# Fitting an Antibody Fv to a DUF3240 Domain: Worked Interface Problems

## The target and its site

The target is a DUF3240 domain-containing protein from Zeimonas; the name marks a domain of unknown function. The binder is an antibody Fv, a VH paired with a VL. Both are numbered sequentially along each chain, not by an antibody scheme.

Target sequence: MTQGRTDIVLTLVAPAALEEPLVDLLLAMPELAGGFTSSPADGHGTRVPLVGADENVRGRGKRVRIEIALASAALSTLLDAIRQAMPAAPIHFWTMPILDFGSLQ

Starting design, VH then VL: VH: QVQLVQSGAEVKKPGASVKVSCKASGYTFTSDLISWVRQAPGQGLEWMGWIIRGIGFTSYNQKLQGRVTMTTDTSTSTAYMELRSLRSDDTAVYYCAREPYRDDREVVYWGQGTLVTVSS VL: DIVMTQSPDSLAVSLGERATINCKSSQSHSSDYDLVIYVTWYQQKPGQPPKLLIYWTSNRASGVPDRFSGSGSGTDFTLTISSLQAEDVAVYYCQSKVGLTRTFGQGTKLEIK

A model of the two together, with the target as the first chain:
């Protein structure tokens, strides 16, 4: 068996406008990011830059959260690709270990 | 219906540049991945690179690095491929293609091809 | 850089017989991590752009007859046509998708014997 073990979740929080290009980038690299989900989020706090007049009025930033299950050995390659693609984007990330990963089908 | 329409055939001299356009229609996505592929007469397919239209990010075939530039114009839904410092072995049909996208993973849409002839 | 090598370069098969086209990648799994290389298969007829047959190594694209199948793992991949039809005369290309790059095989010409 030559497949890498899925052992971490990478969570990205990005401006909502970057959802489609981020999804495009991830789908272009299925060996690194074979499964992920996205969900809307509101950003709060001083680390979330506000964009557009709507966000400035309400004081909250519209974001997308993307969660990617992947092999930890692939993490640096995937992050480098995102940095190359969107070098100025205010994207925050963190990782968490996965204890078990699978499909109930 | 998704459609990719390319600019017409071109004849160029060695050392010149060519810029091929690829106009996309029939879908409303704000981002997609456009690939460029060429085929010299009687030869196989050669991947040149791709661009993510929503952010302008590109990846190029290493053999073409430094000579190729892919760009987009979102206001006209048009992707461009420019190849510089043309040589006679750049004579080929140049295709654009929309790579599979989340809901259309089973389909690749191709432009009709653009013949570029490089002759002295 | 990955190189995709197809075999054979050309192949003649009788109508109704099985045709098998192989594709081998130069890149095995990396010492960095165990990666699955995904292979895409295209069919091209003269004067036409390529047509997608198989994506992600083994999934048939929409509208592709079930006589076409893809398989493989590691560095060795196969396109199989279980019962050749006259309309299957074409050149077939495999393509790897690894990270930010794509590479086509050199093509296999399929003819009726």
């Amino acid at each position: 068996m030559t497949q890498g073990r899925t052992d971490i979740v990478l969570t990205l929080v990005a401006p909502a406008a970057l959802e489609e290009p981020l999804v495009d980038l991830l789908l272009a690299m299925p060996e690194l990011a074979g499964g992920f989900t996205s969900s809307p989020a509101d950003g709060h706090g001083t680390r979330v830059p506000l964009v557009g007049a709507d966000e400035n009025v309400r004081g909250r930033g519209k974001r997308v959260r993307i969660e990617i299950a992947l092999a930890s050995a692939a993490l640096s390659t995937l992050l480098d690709a995102i940095r190359q693609a969107m070098p100025a984007a205010p994207i925050h990330f963190w990782t968490m270990p996965i204890l078990d990963f699978g499909s109930l089908q | 219906q998704v459609q990719l329409v390319q600019s017409g055939a071109e004849v160029k001299k060695p050392g010149a540049s060519v810029k091929v356009s690829c106009k996309a229609s029939g879908y409303t996505f704000t981002s997609d991945l456009i690939s460029w592929v060429r085929q010299a007469p009687g030869q196989g397919l050669e991947w040149m690179g791709w661009i993510i239209r929503g952010i302008g990010f590109t990846s190029y075939n290493q053999k073409l690095q430094g000579r190729v530039t892919m760009t987009t114009d979102t206001s006209t839904s048009t992707a461009y491929m420019e190849l510089r410092s043309l040589r006679s072995d750049d004579t080929a049909v140049y295709y654009c293609a929309r790579e599979p996208y989340r809901d259309d993973r089973e389909v690749v849409y191709w432009g009709q091809g653009t013949l570029v002839t490089v002759s002295s | 850089d990955i190189v995709m090598t197809q075999s054979p370069d050309s192949l003649a098969v009788s109508l109704g017989e099985r045709a098998t086209i192989n594709c081998k990648s130069s890149q095995s799994h990396s010492s960095d991590y165990d990666l699955v290389i995904y292979v895409t298969w295209y069919q091209q007829k003269p004067g036409q752009p390529p047509k997608l047959l198989i994506y992600w190594t083994s999934n048939r694209a929409s509208g592709v007859p079930d006589r076409f199948s893809g398989s493989g793992s590691g560095t060795d991949f196969t396109l199989t046509i279980s019962s050749l039809q006259a309309e299957d005369v074409a050149v077939y290309y495999c393509q790897s998708k690894v990270g930010l790059t794509r590479t086509f095989g050199q093509g296999t010409k399929l003819e009726i014997k």

The site joins two target helices, one running through E20, P21, D24, L25 and L27, the other from A73 to A85, with a loop at M29, P30, E31 and L32. It is greasy in the middle, with acids E20, D24 and E31 around it. In the starting model, VH covers the first helix and reaches the second, while VL sits over the loop.

The binding effects are predictions, made by scoring interfaces that a model generated; neither structures nor outcomes are measured. Each step edits the baseline, the best design so far.

## CDR-H1 and CDR-L1 over the first helix and the loop

Problem 1. Estimate whether VH L33Y (CDR-H1) with VL H29L (CDR-L1) improves, impairs or maintains binding.

Solution. It likely impairs binding, so the baseline stays. VH L33 only grazes the target's D24 and A28, and VL H29 has no steady contact. The variant's placement is too uncertain to show what replaces them. Tyrosine's extra bulk at 33 may be hard to fit, but the two edits are not separated.

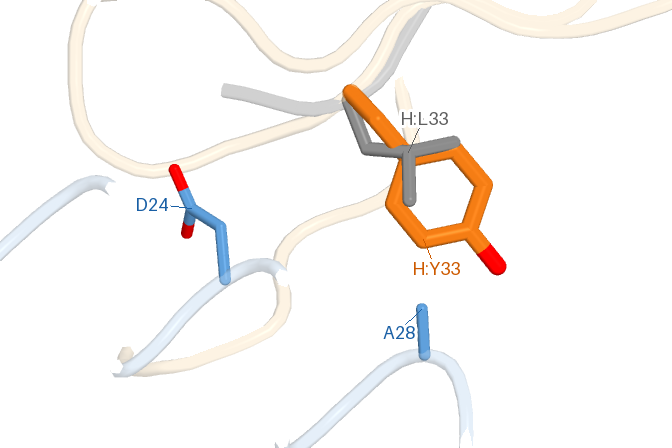
VH L33Y near target residues D24 and A28, with the old side chain gray, the new one orange and the target blue. Throughout, dashed lines are the polar contacts of just the one model drawn; the text goes by what most predictions agree on, which may be fewer bonds.

Problem 2. Do VH S31L and D32R (CDR-H1), with VL Y38N (CDR-L1), render the binder less effective at binding the target?

Solution. Yes, less effective, by prediction; the baseline stays. S31 touches E20 and P21, hydrogen-bonds to D24, and bonds to E20 through its backbone. D32 reaches D24 through its backbone, and VL Y38 lies against P30 and E31. The variant's pose is unreliable. Leucine's side chain cannot hydrogen-bond as serine's does, which may contribute.

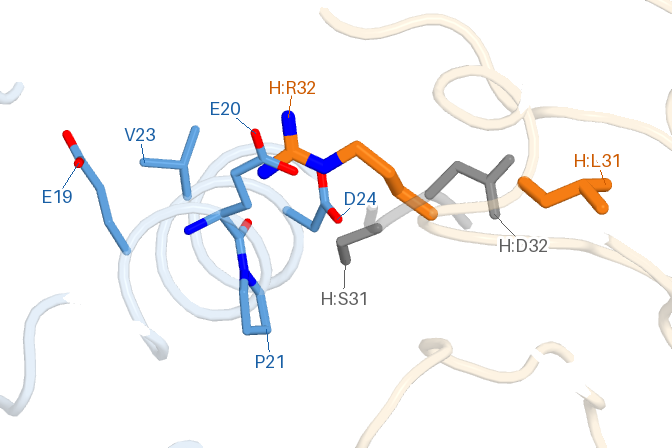
VH S31L and D32R laid onto the earlier pose, near target residues E20, P21 and D24.

Problem 3. I'm tempted to drop VH S31W (CDR-H1) from the panel. Would that mean missing a better binder?

Solution. No, drop it; binding is predicted to decline, and the baseline stays. This edit stands alone, so the loss belongs to position 31. Serine has the same E20, P21 and D24 contacts as before, while tryptophan gets no dependable placement. Its large ring is probably too big for a spot that holds a small side chain.

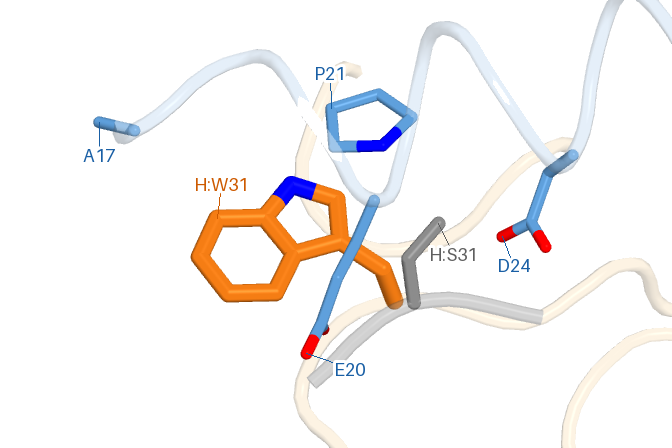
VH S31W near target residues E20, P21 and D24.

Problem 4. Would VH D32N (CDR-H1) with VL V36T (CDR-L1) be considered an affinity-maturing change?

Solution. No, predicted affinity stays flat, and the baseline is kept. N32 hydrogen-bonds to E20 and D24 and touches D24, where D32 had only a backbone bond to D24. VL T36 merely brushes E31, where V36 met Q3, and VL W56 gains P30. Meanwhile VH T30 loses a hydrogen bond to E20, and S31 loses its E20 contact and its bond to D24. Gains and losses may roughly cancel.

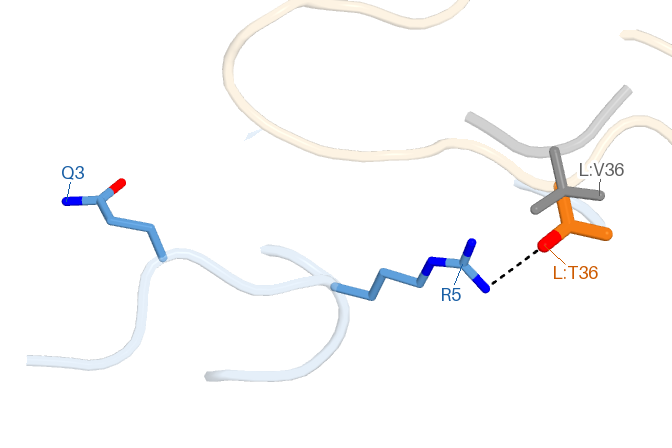
VL V36T near target residues Q3 and R5.

## CDR-H3 and CDR-H2 over the greasy center

Problem 5. Is this binder a worse binder after VH Y101L (CDR-H3), VL S31D (CDR-L1) and VL V98S (CDR-L3) than the baseline is?

Solution. No, it is predicted to bind better, and it becomes the new baseline. Y101 touches D24 alone; L101 reaches D24, L27 and A28. Leucine's greasy side chain plausibly suits L27 and A28. VL D31 has no steady contact, and S98 grazes E31 as V98 did. The pose shifts, costing some CDR-H1 bonds to E20 and D24, and the credit cannot be divided among the three edits.

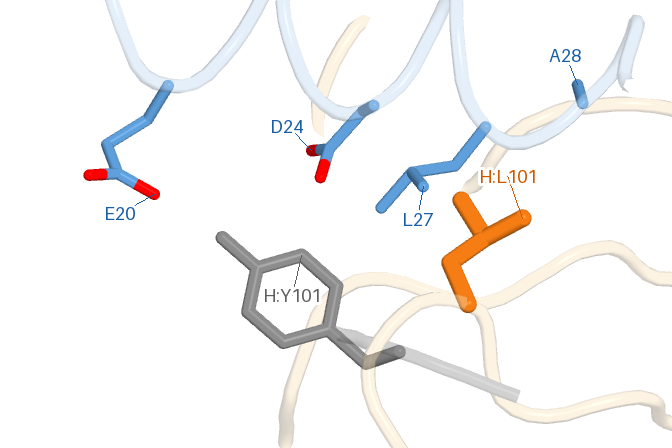
VH Y101L near target residues E20, D24, L27 and A28.

Problem 6. Estimate whether VH I52V (CDR-H2) with VL L100N (CDR-L3) improves, impairs or maintains binding.

Solution. It likely impairs binding; the baseline stays. I52 lies against D24, L25 and A28, but V52 only skims D24 and A28. VL L100 touches M29 and A81; N100 keeps M29 alone. Both edits trim greasy contact, a plausible reason for the decline, even though VL R102 gains a salt bridge with E31.

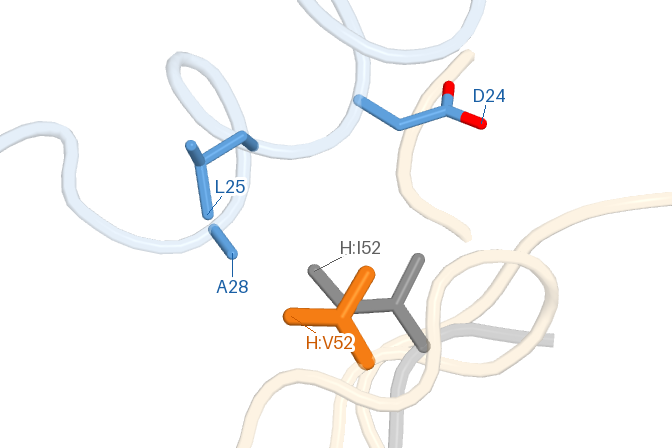
VH I52V near target residues D24, L25 and A28.

Problem 7. Does VH R105K (CDR-H3) render the binder less effective at binding the target?

Solution. No; equally effective, by prediction, and the baseline is unchanged. Neither R105 nor K105 has a steady target contact. The swap also keeps the positive charge, so little change is expected.

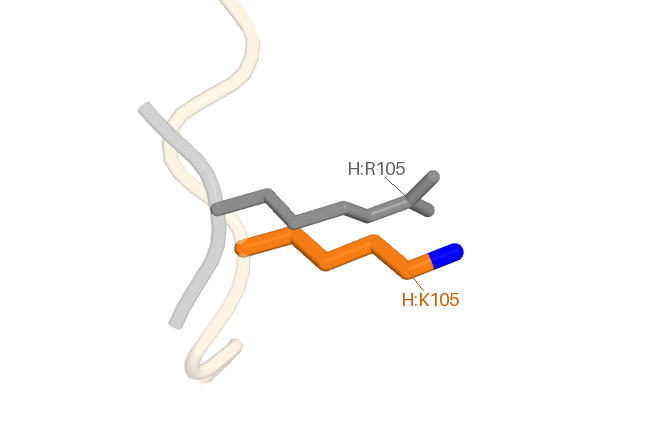
VH R105K, with no target residue close enough to be drawn.

## CDR-L3 at the loop, and CDR-H1 again

Problem 8. I'm tempted to drop VL K97L (CDR-L3) from the panel. Would that mean missing a better binder?

Solution. Yes, keep it; it is predicted to bind better and becomes the new baseline. The edit is alone, so the gain is its own. K97 only grazes E31, while L97 settles against P30, a greasy pairing that probably helps. Around it, VH S31 regains E20 and I52 gains P21, while I52 gives up A28 and VL L100 gives up M29.

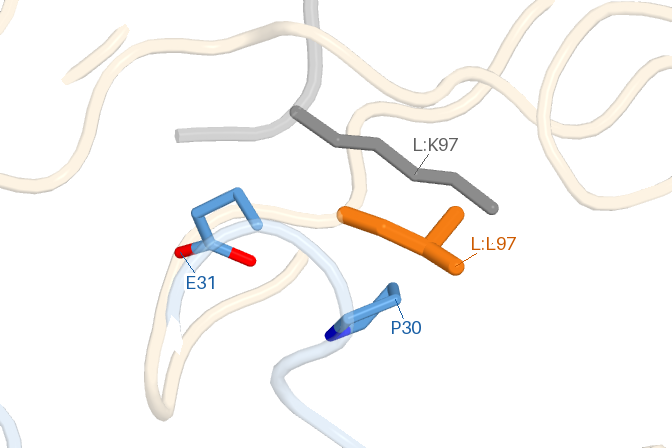
VL K97L near target residues P30 and E31.

Problem 9. Would VH S31G (CDR-H1) with VL L97Y (CDR-L3) be considered an affinity-maturing change?

Solution. No, it is predicted to erode affinity, and the baseline stays. S31 touches E20 and P21 and hydrogen-bonds to D24; G31 only brushes D24. VL L97 rests on P30, whereas Y97 just grazes E31. Glycine has no side chain to make serine's bond, a likely factor, though the two edits are not tested apart.

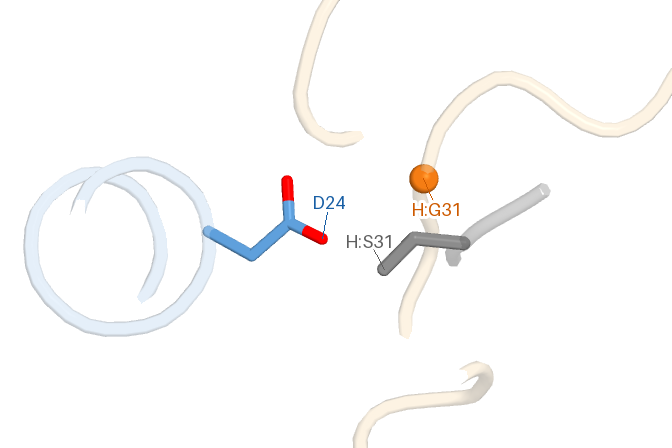
VH S31G near target residue D24, with the old binder laid onto the new pose.

Problem 10. Is this binder a worse binder after VH D32R (CDR-H1) than the baseline is?

Solution. Yes, it is predicted to bind worse; the baseline stays. The new contacts look attractive: R32 forms salt bridges with E20 and D24, where D32 had a backbone bond to D24. But VH R102 loses its own salt bridges with both acids, and its contact with L27. The two arginines may be competing for the same charges.

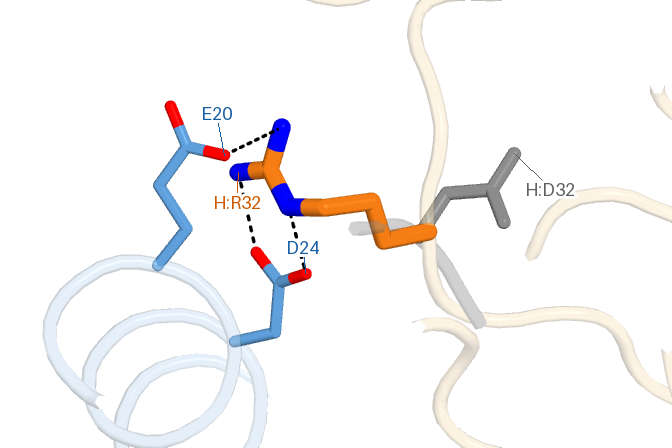
VH D32R near target residues E20 and D24.

## CDR-H3 beside L27 and D24

Problem 11. Estimate whether VH E99R with E106V (both CDR-H3) improves, impairs or maintains binding.

Solution. It likely improves binding, and this is the new baseline. E99 has no steady contact; R99's side chain hydrogen-bonds to the backbone of L27. Position 106 touches nothing before or after. The pose shifts, with VH F57 gaining L25 and S31 losing E20. Removing negative charge near an acidic site may help, but the edits share the credit.

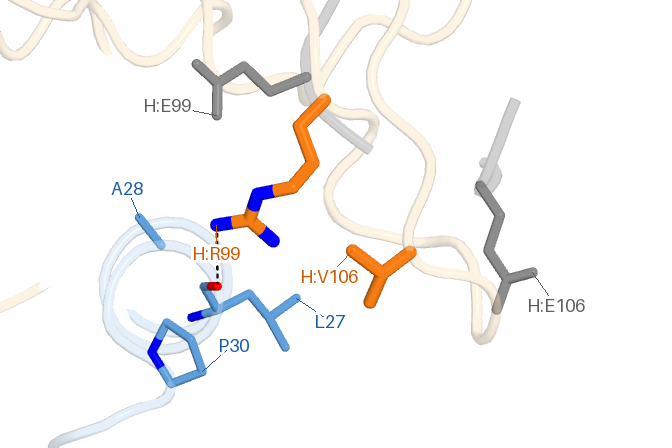
VH E99R and E106V near target residues L27, A28 and P30.

Problem 12. Do VH L101W and R102Y (both CDR-H3) render the binder less effective at binding the target?

Solution. Yes, far less effective, by prediction; the baseline stays. L101 covers D24, L27 and A28. R102 touches V23, hydrogen-bonds to the backbone of E20 and forms a salt bridge with D24. The variant has no trustworthy pose. Tyrosine lacks the positive charge for that salt bridge, a likely part of the loss, but the edits are not separated.

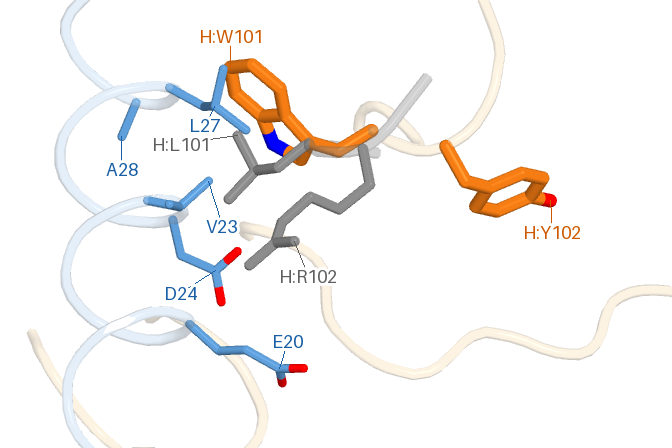
VH L101W and R102Y laid onto the earlier pose, near target residues E20, V23, D24, L27 and A28.

Problem 13. I'm tempted to drop VH R99E with L101Y (both CDR-H3) from the panel. Would that mean missing a better binder?

Solution. No, drop it; binding is predicted to decline sharply, and the baseline stays. E99 loses the bond to L27's backbone, and Y101 keeps L27 but not D24 or A28. The pose shifts, and S31 recovers E20 and P21 without rescuing the prediction. Less contact at the greasy center is a plausible cause; which edit matters more is open.

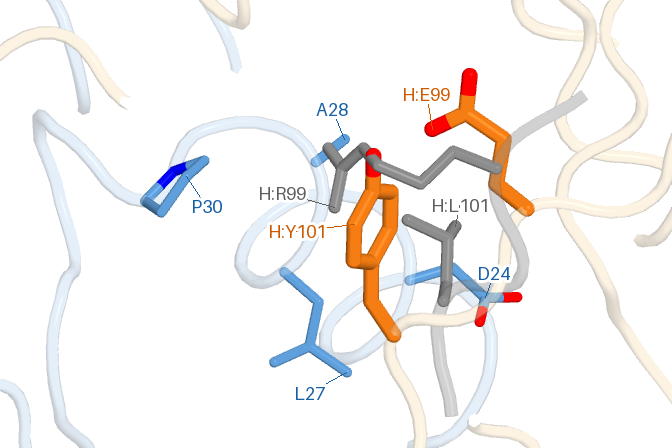
VH L101Y and R99E near target residues D24, L27, A28 and P30.

Problem 14. Would VH L101Y (CDR-H3) alone be considered an affinity-maturing change?

Solution. No, it is predicted to erode affinity severely; the baseline stays. With R99 untouched, this loss belongs to position 101. L101 covers D24, L27 and A28, while Y101 cannot be placed with confidence. Tyrosine is larger and carries a polar group, so it probably suits this greasy spot less well than leucine.

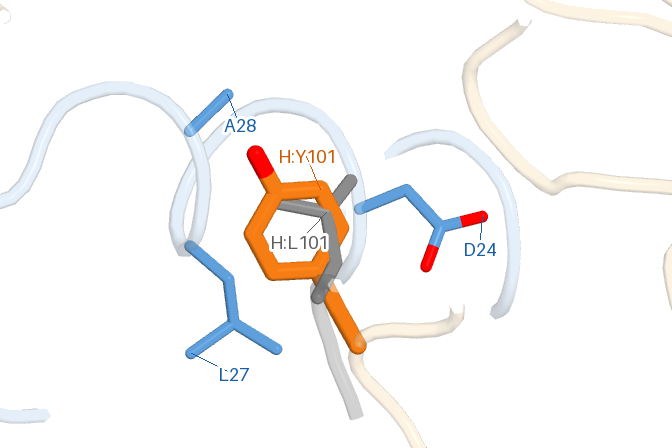
VH L101Y near target residues D24, L27 and A28.

## The light chain around E31, and CDR-H1 once more

Problem 15. Is this binder a worse binder after VL R102Y (CDR-L3) than the baseline is?

Solution. No, it is predicted to bind about the same, and the baseline is kept. R102's side chain hydrogen-bonds to the backbone of A28; Y102 instead bonds to E31 and lies against it. The pose shifts: VH W50 gains M29 and I55 gains L25, while VL S98 and G99 lose backbone bonds to E31. These exchanges may offset one another.

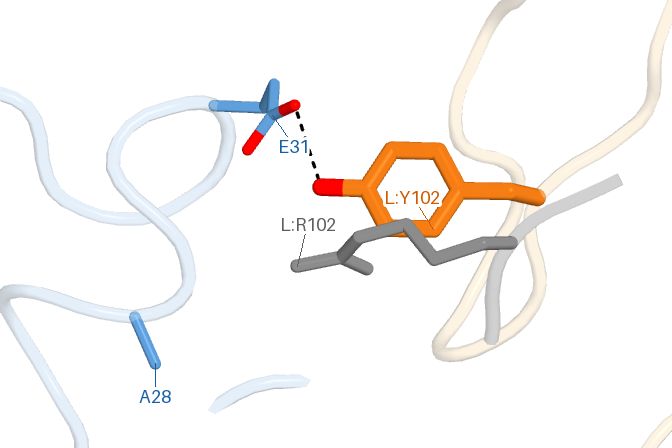
VL R102Y near target residues A28 and E31.

Problem 16. Estimate whether VL G99W with L100Y (both CDR-L3) improves, impairs or maintains binding.

Solution. It likely impairs binding; the baseline stays. W99 keeps G99's backbone bond to E31 and adds M29, L32, T77 and A81. Y100, however, has no steady contact where L100 touched A81, and S98 loses its backbone bond to E31. On balance, the contacts do not explain the decline.

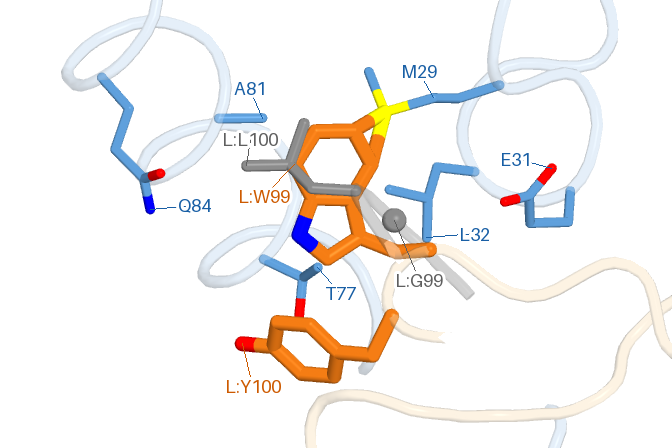
VL G99W and L100Y near target residues M29, E31, L32, T77 and A81.

Problem 17. Does VL Y38L (CDR-L1) with T57D (CDR-L2) render the binder less effective at binding the target?

Solution. No, more effective, by prediction, and it becomes the new baseline. L38 touches P30 and E31 just as Y38 did, and position 57 has no steady contact either way. Elsewhere VH W50 gains M29, I55 gains L25 and F57 gains A81, while VL S98 and G99 lose backbone bonds to E31. Similar exchanges accompanied the level result for VL R102Y, so the contacts leave this gain unexplained.

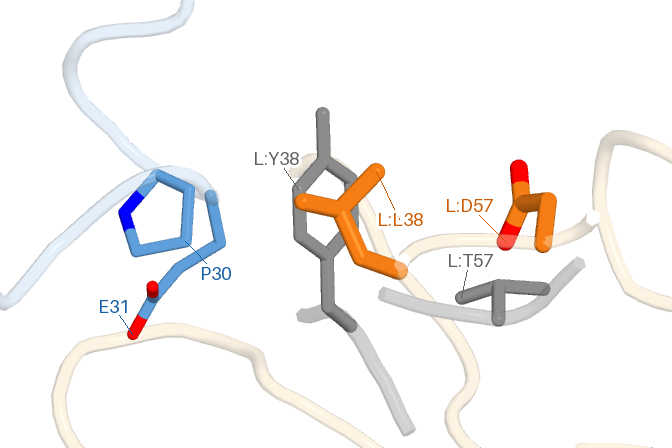
VL Y38L and T57D near target residues P30 and E31.

Problem 18. I'm tempted to drop VH S31V (CDR-H1) with VL S98D (CDR-L3) from the panel. Would that mean missing a better binder?

Solution. No, drop it; binding is predicted to decline, and the baseline stays. V31 touches D24 but loses serine's hydrogen bond. D98 grazes E31 as S98 did, now with a like charge that may repel it. VH W50 also loses M29, and VH R102 loses V23 and its bond to E20's backbone.

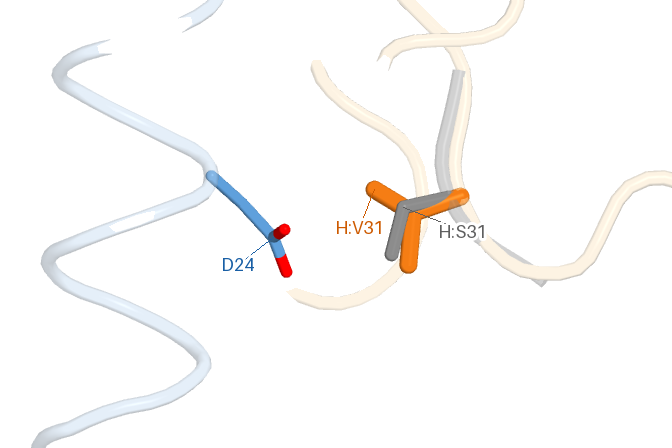
VH S31V near target residue D24.

## The whole interface

The overall best is the baseline set by VL Y38L with T57D, predicted to bind far better than the starting design. It also carries VH Y101L, E99R and E106V, and VL S31D, V98S and K97L.

Final design, VH then VL: VH: QVQLVQSGAEVKKPGASVKVSCKASGYTFTSDLISWVRQAPGQGLEWMGWIIRGIGFTSYNQKLQGRVTMTTDTSTSTAYMELRSLRSDDTAVYYCARRPLRDDRVVVYWGQGTLVTVSS VL: DIVMTQSPDSLAVSLGERATINCKSSQSHSDDYDLVILVTWYQQKPGQPPKLLIYWDSNRASGVPDRFSGSGSGTDFTLTISSLQAEDVAVYYCQSLSGLTRTFGQGTKLEIK

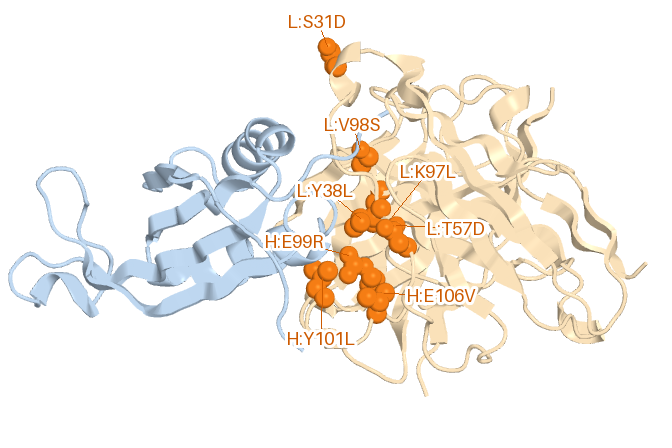
The whole final complex, with the target pale blue, the binder pale orange and side chains that differ from the start as orange spheres.

## What this target wants from a binder

The predictions favor a greasy center with well-placed polar contacts around it. VH position 101 wants leucine against L27 and A28: tyrosine alone costs a great deal, and tryptophan does badly alongside R102Y. VH I52, I55 and F57 extend that greasy surface over P21, L25 and A85, and trimming I52 is doubtful.

Toward E20 and D24, VH position 31 favors serine, small and able to hydrogen-bond. Tryptophan loses alone; leucine, glycine and valine lose in company. VH R102 supplies the positive charge, and a second arginine at position 32 does not help, while asparagine there holds level alongside VL V36T. Arginine at VH 99 looks useful, though it is never tested alone.

At the loop, VL position 97 favors leucine over lysine, and leucine at VL 38 is promising. VL L100 is best left greasy, since asparagine and tyrosine both accompany losses. VL 102 tolerates arginine or tyrosine.

What to avoid is bulk at VH 31, polar groups at the greasy center, and new contacts that displace good ones.